# Antibody Fv variants against L-dopachrome isomerase

The target was L-dopachrome isomerase from Gammaproteobacteria.

Target sequence: MPYLNITTNQSVTDENALLKAASKTVASASGKPESYVMIRLNHNVAMSFAGSTDPAAILDYRSLGLPADRKAFSDALCTLIEQQIGVSGSRTYISMTDSERQNWGWDHSTF

Starting Fv, with heavy and light chains each numbered sequentially: VH: QVQLVQSGAEVKKPGASVKVSCKAFGYTFTSYNIHWVRQAPGQGLEWVGWIFPGVSLTNYAQKFQGRVTMTRDTSISTAYMELSRLRSDDTAVYYCARLDVATASLDIWGQGTMVTVSS VL: DIQMTQSPSSVSASVGDRVTIACRASESVNTVLNWYQQRPGKAPQLLIYAASSLHSGVPSRFSGSGSGTDFTLTINSLQPEDFATYYCQQMFEGPYTFGGGTKLEIK

Predicted starting complex, target first:
């Protein structure tokens, strides 16, 4: 159910390490089982933020429910991005979308 | 060895607060959520909440919202649970437990801390 | 909230018996269901995760089955050290609720 799509203009040398770290972070921060976590990475993407092409990222998060403390959740994801990609939280946007079970398909059904 | 060691038993009066500690050994403290679970005498297990110590992110059961605060000190690998405005039905053993996200299970438990609330 | 109902609440059995404990969820938890053993005066210990996977060091006489809403813990060839209370817990969706427990008494 948690889906995190990471987009950045930075190069990620070790994609597997990033995917593993992101998966664990999302499971820990969302409280959802890691077996249902999906991470997608798009790196080396042309991006600008505040009129600059300096390091930047956008994270799209979708799940069945959102953490009650969204500020702390944003902190967890920004910390991940800073540690793994080196993009400052000040140049990282995070969009969070709540989905209903019936709108989330998996394994020929819904949740 | 991987273990969680909790602070000692507490006796409190109604209206007071209690703060229980849970010190982690043998693993990277900031990488695993700590769950708190309580058990009233002769009763079953009740989930209180969790903290992710990497960024102090918390999630509480609705029953405890507004009365419980979970914190941590990463320099000493210690999680805390504070429960305020205590009442007699808060008398319980309070456990901390480590979450393994890969298995979605509480794989290591502290020894428990008895909190007794009496007049 | 997802409610977890265990049955029976207690069972009395002899060493060597086969014991089955049921756990039912009010909504599907898929396979995100754990079993814990709690011996008298001790902290709970993980037995089974993901409905059927044995935790490291757990004897093979313990097994779990089920998915969705109906789950079973089975103890084959009951041993004296299996005297304990057993709890199921769903970890699919918060709050992460426990069953009421099943107390196993050895005759």
């Amino acid at each position: 159910m948690p889906y995190l799509n990471i987009t950045t203009n930075q190069s990620v040398t070790d994609e597997n390490a990033l995917l593993k770290a992101a998966s664990k972070t999302v499971a820990s921060a969302s409280g959802k089982p890691e077996s249902y976590v999906m991470i997608r990475l798009n790196h080396n993407v042309a991006m600008s933020f505040a009129g600059s092409t300096d390091p930047a990222a956008i994270l799209d998060y979708r799940s069945l429910g959102l953490p009650a403390d969204r500020k702390a959740f944003s902190d967890a994801l920004c910390t991940l991005i800073e540690q793994q990609i080196g993009v400052s939280g000040s140049r990282t946007y995070i969009s969070m979308t709540d989905s209903e079970r019936q709108n989330w398909g998996w394994d020929h059904s819904t949740f | 060895q991987v273990q969680l060691v909790q602070s000692g038993a507490e006796v409190k009066k109604p209206g007071a607060s209690v703060k229980v500690s849970c010190k982690a050994f043998g693993y990277t403290f900031t990488s695993y959520n700590i769950h708190w679970v309580r058990q009233a005498p002769g009763q079953g297990l009740e989930w209180v909440g969790w903290i992710f110590p990497g960024v102090s992110l918390t999630n509480y059961a609705q029953k405890f919202q507004g009365r419980v605060t979970m914190t941590r000190d990463t320099s000493i690998s210690t999680a805390y649970m504070e429960l305020s405005r205590l009442r007699s039905d808060d008398t319980a053993v309070y456990y901390c437990a480590r979450l393994d996200v890969a298995t979605a299970s509480l794989d290591i438990w502290g020894q428990g801390t008895m909190v007794t609330v009496s007049s | 909230d997802i409610q977890m109902t265990q049955s029976p609440s207690s069972v009395s059995a002899s060493v060597g018996d086969r014991v089955t404990i049921a756990c039912r969820a009010s909504e599907s938890v898929n396979t995100v269901l754990n079993w814990y053993q709690q011996r008298p005066g001790k902290a709970p210990q993980l037995l089974i995760y993901a409905a059927s996977s044995l935790h490291s060091g757990v004897p093979s006489r313990f097994s779990g089955s089920g998915s969705g809403t109906d789950f079973t813990l089975t103890i084959n060839s009951l041993q004296p050290e299996d005297f304990a209370t057993y709890y199921c817990q769903q970890m699919f969706e918060g709050p992460y609720t426990f069953g009421g427990g099943t107390k196993l008494e050895i005759k």

Every structure here, and every gain, loss or lack of change, was estimated by computation rather than measured.

## Round 1: heavy L57K

Heavy Leu57 in CDR-H2, which rested against the helical target residues Ala29 and Ala72, was changed to lysine. The mutation was predicted to destabilize the complex severely, and the starting design was retained. No reliable pose emerged for the variant. A plausible explanation was that a surface of alanine methyl groups could not compensate for burying a charge.

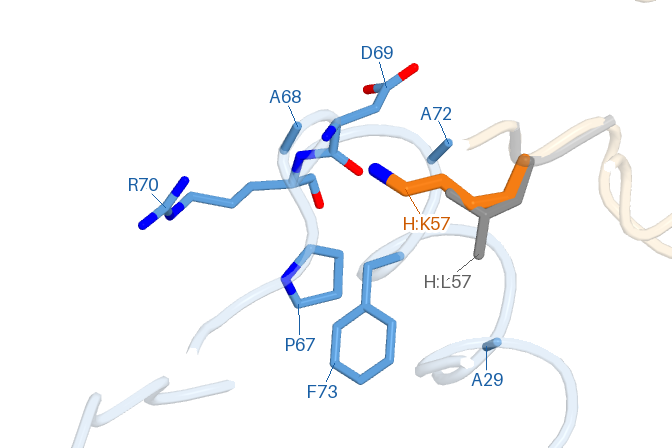
Heavy L57K laid onto the earlier design's pose near target Ala29, Asp69, Ala72 and Phe73, with the old side chain gray, the new one orange and target residues blue. Each close-up shows one of several predicted models, with close polar atoms joined by dashes; the text counts only contacts that most of the models share.

## Round 2: heavy F52Y

Tyrosine replaced heavy Phe52, a CDR-H2 residue lying against target Ser28 and Ala29. Predicted affinity rose, and this variant became the best design so far. Heavy Tyr52 still met target Ser28, but no longer packed against Ala29 and showed no new hydrogen bond. The hydroxyl may have suited a partly polar environment, though the contacts did not explain the gain.

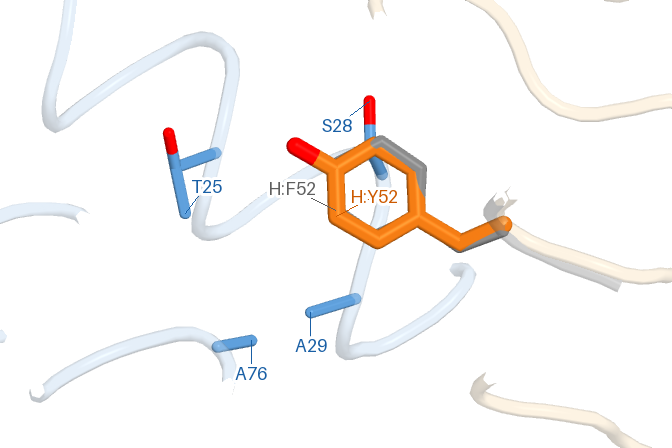
Heavy F52Y beside target Thr25, Ser28, Ala29 and Ala76.

## Round 3: heavy V101N

With heavy Tyr52 carried forward, heavy Val101 in CDR-H3 became asparagine. The valine had nestled among target Lys24, Ala27, Ser28 and Glu34. The change was computed to be unfavorable and was dropped.

Heavy Asn101 touched target Ala27 and hydrogen-bonded to Ser28, but lost the packing against Lys24 and Glu34. Elsewhere, heavy Tyr52 reached target Ala29, heavy Ala104 met target Pro33, and the backbone of light Ser28 hydrogen-bonded to target Arg101. These additions apparently could not make up for valine's nonpolar fit.

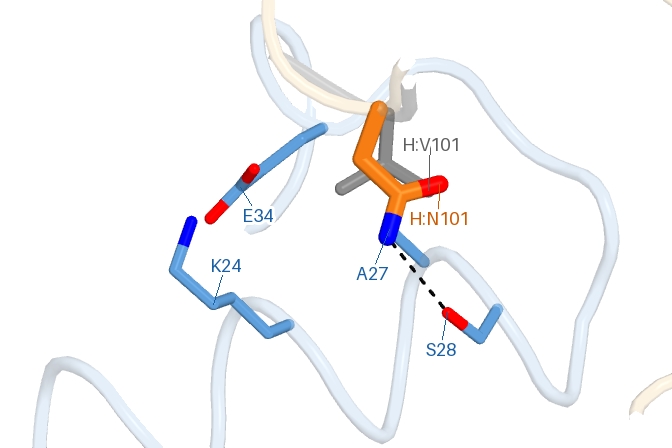
Heavy V101N among target Lys24, Ala27, Ser28 and Glu34.

## Round 4: heavy S31K

Heavy Ser31 in CDR-H1, which only grazed target Lys24 and Ser28, was mutated to lysine. The variant was expected to be a much weaker binder than the best design so far and was set aside. Its position on the target could not be modelled with confidence. A long, positively charged side chain may have been crowded here or repelled by target Lys24.

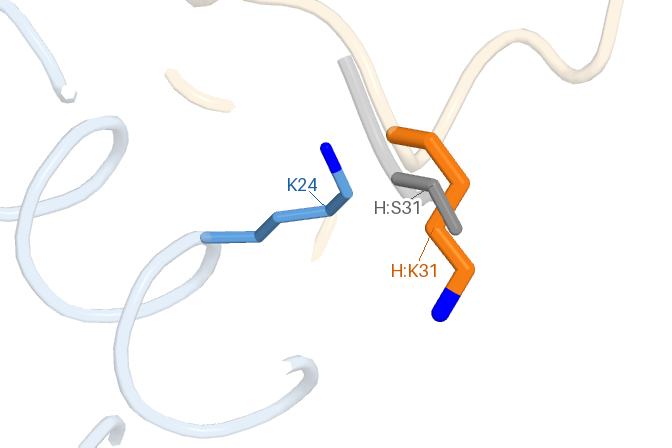
Heavy S31K shown with target Lys24.

## Round 5: heavy L57Y

In the best design so far, heavy Leu57 contacted target Phe73 as well as Ala29 and Ala72. Exchanging it for tyrosine was predicted to be very harmful, so leucine stayed.

Heavy Tyr57 kept those partners, reached target Pro67 and Asp69, and hydrogen-bonded to the Asp69 backbone. Heavy Ala104 also gained contact with target Pro33, and light Val32 with target Tyr36. The broader contact did not account for the loss; perhaps the large ring fitted only with strain.

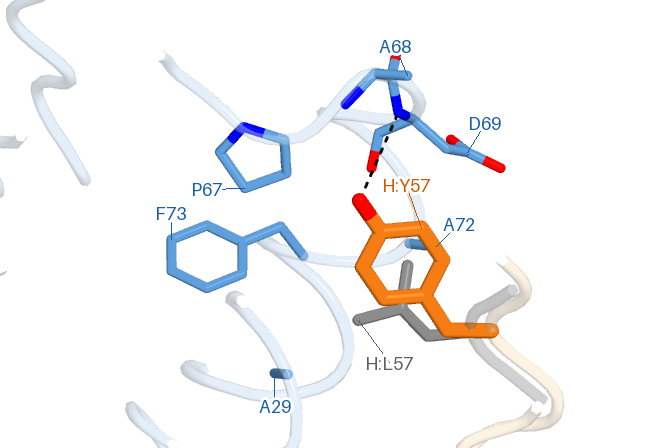
Heavy L57Y near target Ala29, Pro67, Asp69, Ala72 and Phe73.

## Round 6: heavy V55Y

Heavy Val55 in CDR-H2 sat against Asp75 and Ala76 on a target helix. When it became tyrosine, predicted affinity fell sharply, and the mutation was discarded. Heavy Tyr55 lay against target Ala76 and Thr79, leaving Asp75, while heavy Tyr52 picked up target Ala29. The shift along the helix suggested that the ring was too large for the spot valine had filled.

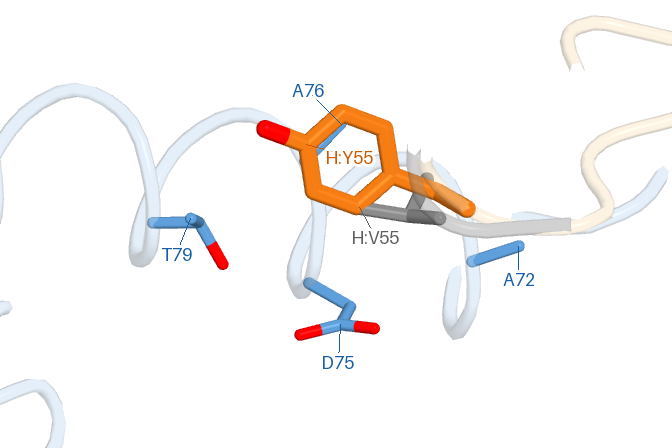
Heavy V55Y alongside target Ala72, Asp75, Ala76 and Thr79.

## Round 7: heavy Y32D

Aspartate replaced heavy Tyr32, a CDR-H1 residue in marginal contact with target Lys24. The mutation was predicted to be harmless but offered no clear gain, and it was not kept. Heavy Asp32 formed a salt bridge with target Lys24. The cost of stripping water from the charged groups may have cancelled their attraction, as often happens at the edge of an interface.

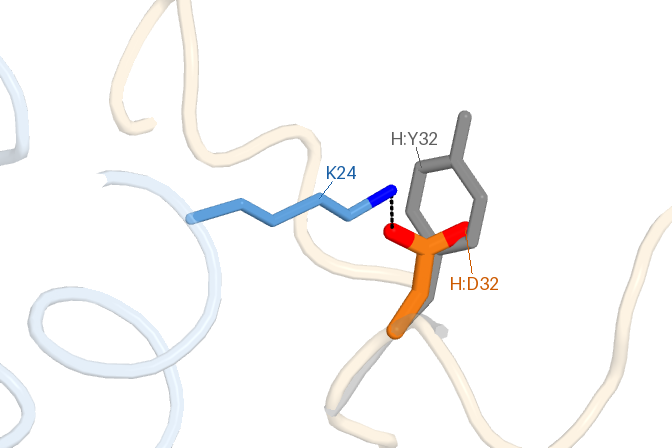
Heavy Y32D next to target Lys24.

## Round 8: light F92L

Light Phe92 in CDR-L3, which touched the target loop residues Met1 and Tyr36, was changed to leucine. Predicted affinity stayed about level, and phenylalanine was retained. Light Leu92 kept target Tyr36 but lost Met1, while heavy Tyr32 settled against target Lys24. A smaller hydrophobic side chain thus seemed sufficient at this light-chain position.

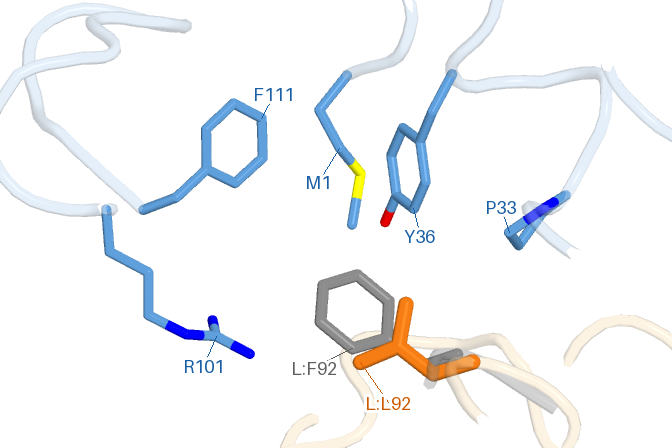
Light F92L with target Met1, Pro33, Tyr36, Arg101 and Phe111.

## Round 9: heavy S31R

Heavy Ser31, at the fringe of target Lys24 and Ser28, was next changed to arginine. This was computed to be strongly unfavorable, leaving the best design so far unchanged. Heavy Arg31 merely brushed target Ser28. Together with the lysine result, this suggested that a long cationic side chain was poorly tolerated near target Lys24, although size and charge could not be separated.

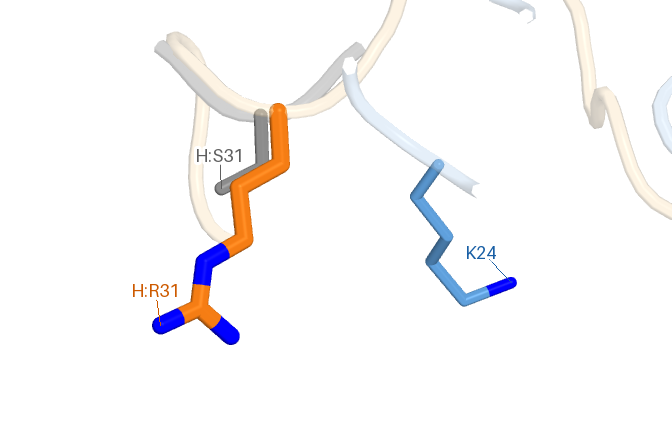
Heavy S31R shown with target Lys24.

## Round 10: heavy L57R

Arginine took the place of heavy Leu57, which had leaned on target Ala29, Ala72 and Phe73. The mutation was predicted to destabilize the complex greatly and was rejected. The variant's pose was too uncertain for contacts to be assigned. Lysine, tyrosine and arginine are all longer and more polar than leucine, so this patch appeared to need a moderately sized nonpolar residue.

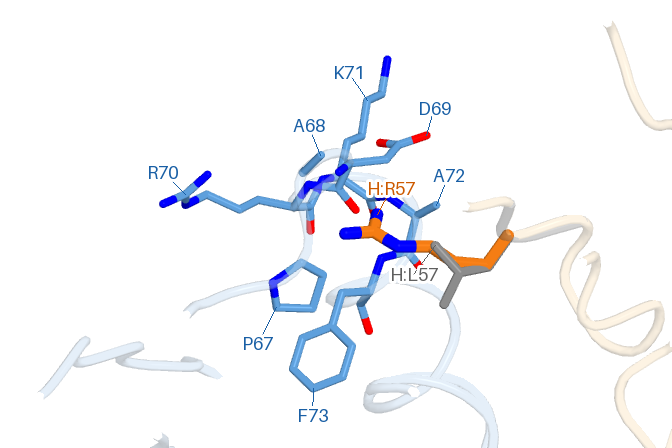
Heavy L57R laid onto the earlier design's pose near target Asp69, Arg70, Lys71, Ala72 and Phe73.

## Round 11: heavy S31T

Heavy Ser31, with its faint contact to target Lys24 and Ser28, became threonine. The change was computed to be essentially neutral, and serine remained. Heavy Thr31 hydrogen-bonded to target Lys24, probably in competition with water, which would limit any benefit. The position seemed to accept a small, uncharged hydroxyl side chain much more readily than lysine or arginine.

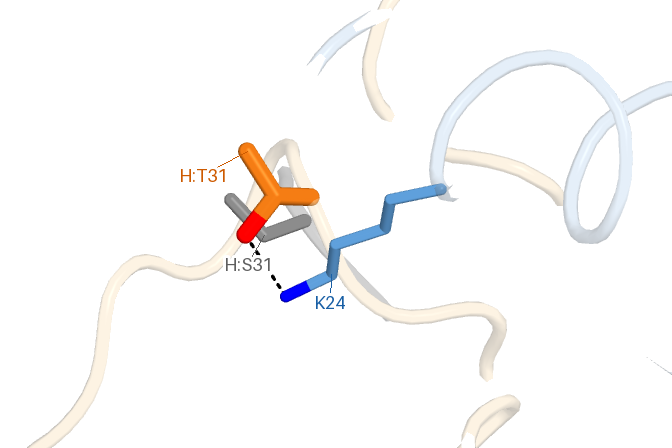
Heavy S31T beside target Lys24.

## Round 12: heavy N33P

Proline was substituted for heavy Asn33 in CDR-H1, which had pressed against target Ser28 and hydrogen-bonded to its backbone. Predicted affinity fell steeply, so asparagine was kept. No trustworthy binding arrangement was obtained. Proline cannot donate a hydrogen bond and restricts the backbone, so the loss could have reflected a missing bond, a distorted loop or both.

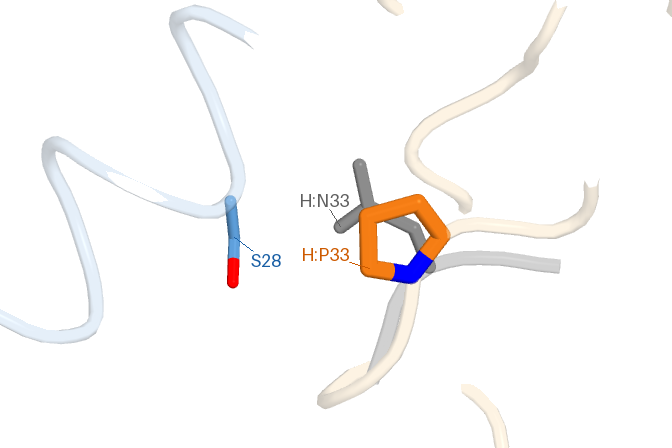
Heavy N33P shown with target Ser28.

## Round 13: light N30Y

Light Asn30 in CDR-L1, which hydrogen-bonded to target Tyr36, was mutated to tyrosine. The mutation was predicted to stabilize the complex and joined heavy F52Y in the best design so far. Light Tyr30 gave up the hydrogen bond and packed against target Tyr36, Trp106 and Phe111. Covering this cluster of aromatic loop residues with another ring was probably worth more than the polar contact it replaced.

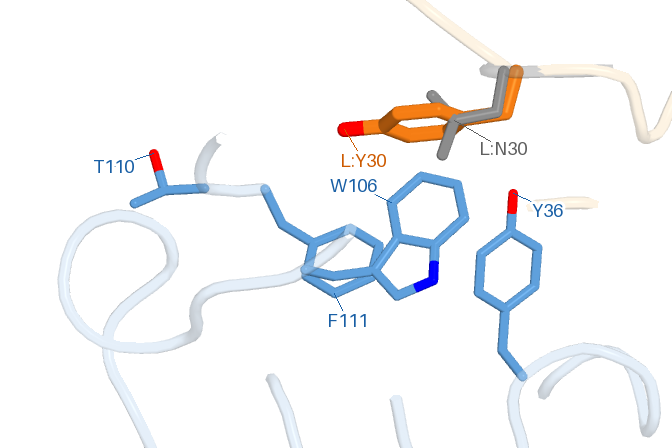
Light N30Y with target Tyr36, Trp106, Thr110 and Phe111.

## Round 14: light Y30P

The new light Tyr30, lying against target Tyr36, Trp106 and Phe111, was changed to proline. This variant was expected to be a weaker binder, and tyrosine was carried forward. Light Pro30 touched only target Tyr36. Its short ring evidently could not reach the rest of the aromatic cluster, supporting the idea that tyrosine's broader coverage mattered.

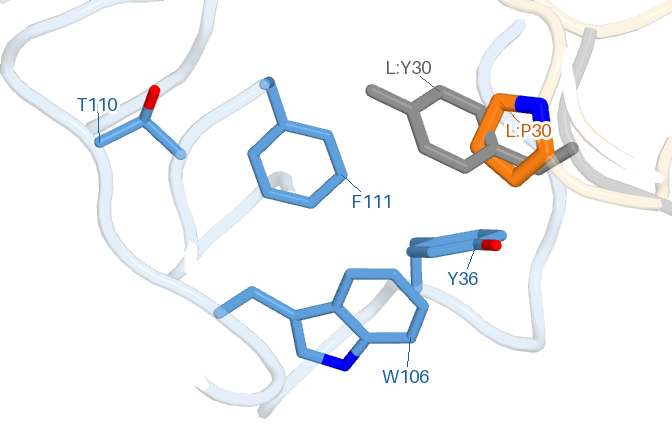
Light Y30P near target Tyr36, Trp106, Thr110 and Phe111.

## Round 15: heavy V101K

Lysine replaced heavy Val101, which contacted target Lys24, Ala27, Ser28 and Glu34 and also shared a backbone-to-backbone hydrogen bond with Glu34. The mutation was predicted to be highly harmful and was abandoned. The variant could not be placed reliably on the target. As with asparagine, losing compact nonpolar packing was a likely cause, and target Lys24 may have offset any attraction to Glu34.

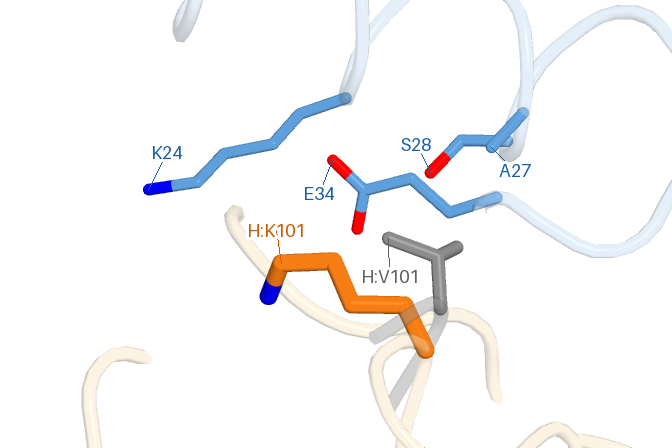
Heavy V101K shown with target Lys24, Ala27, Ser28 and Glu34.

## Round 16: light V32Y

Light Val32 in CDR-L1 rested on Pro33 in a target loop. Changing it to tyrosine was computed to be unfavorable, so valine stayed. Light Tyr32 kept target Pro33, reached Tyr36 and hydrogen-bonded to Ser35. However, light Tyr30 lost its packing against target Tyr36, as did heavy Val101 against target Ser28. The larger ring seemed to gain its contacts at the expense of existing ones.

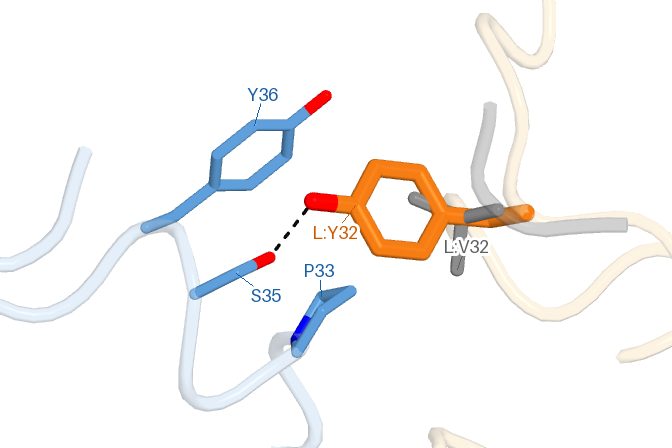
Light V32Y beside target Pro33, Ser35 and Tyr36.

## Round 17: heavy A102T

Heavy Ala102 in CDR-H3, which scarcely reached target Glu34, became threonine. Predicted affinity hardly moved, and the mutation was not adopted. Heavy Thr102 hydrogen-bonded to target Lys24 and Glu34. These charged residues were probably well hydrated already, so the new bonds may simply have replaced bonds to water.

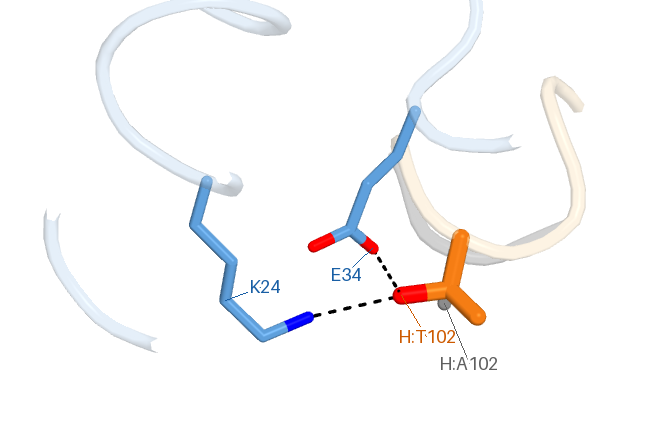
Heavy A102T with target Lys24 and Glu34.

## The resulting design

The best design overall carried heavy F52Y and light N30Y. It was expected to be a much stronger binder than the starting Fv, and its interface was modelled with confidence.

Final sequences: VH: QVQLVQSGAEVKKPGASVKVSCKAFGYTFTSYNIHWVRQAPGQGLEWVGWIYPGVSLTNYAQKFQGRVTMTRDTSISTAYMELSRLRSDDTAVYYCARLDVATASLDIWGQGTMVTVSS VL: DIQMTQSPSSVSASVGDRVTIACRASESVYTVLNWYQQRPGKAPQLLIYAASSLHSGVPSRFSGSGSGTDFTLTINSLQPEDFATYYCQQMFEGPYTFGGGTKLEIK

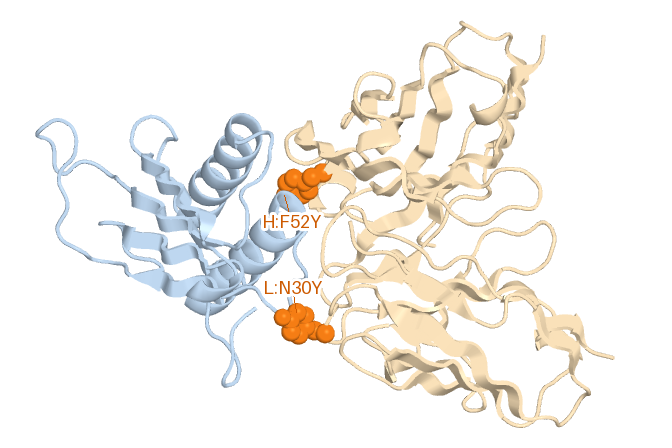
The whole final complex, with the target pale blue, the binder pale orange and the side chains of heavy Tyr52 and light Tyr30 as orange spheres.

## What the predictions favored against this target

On the heavy chain, the predictions favored compact nonpolar residues facing the target's helices: Val55 against target Asp75 and Ala76, Leu57 against target Ala29 and Ala72, and Val101 against target Lys24, Ala27, Ser28 and the loop residue Glu34. Beside target Ser28, they preferred tyrosine to phenylalanine at heavy position 52 and a hydrogen-bonding asparagine to proline at heavy position 33.

On the light chain, they favored aromatic Tyr30 across target Tyr36, Trp106 and Phe111, with small Val32 on target Pro33. Phenylalanine and leucine served about equally at light position 92. Heavy Trp50 and light Tyr96 engaged target Gly31, and light Glu93 formed a salt bridge with target Arg101, but these positions were never varied.

The predictions argued against long positive side chains at heavy positions 31, 57 and 101, asparagine at heavy 101, tyrosine at heavy 55, heavy 57 or light 32, and proline at heavy 33 or light 30. Extra polar bonds to target Lys24 or Glu34 left predicted affinity about the same. Matching each side chain's size and polarity to its patch appeared to matter more than adding contacts.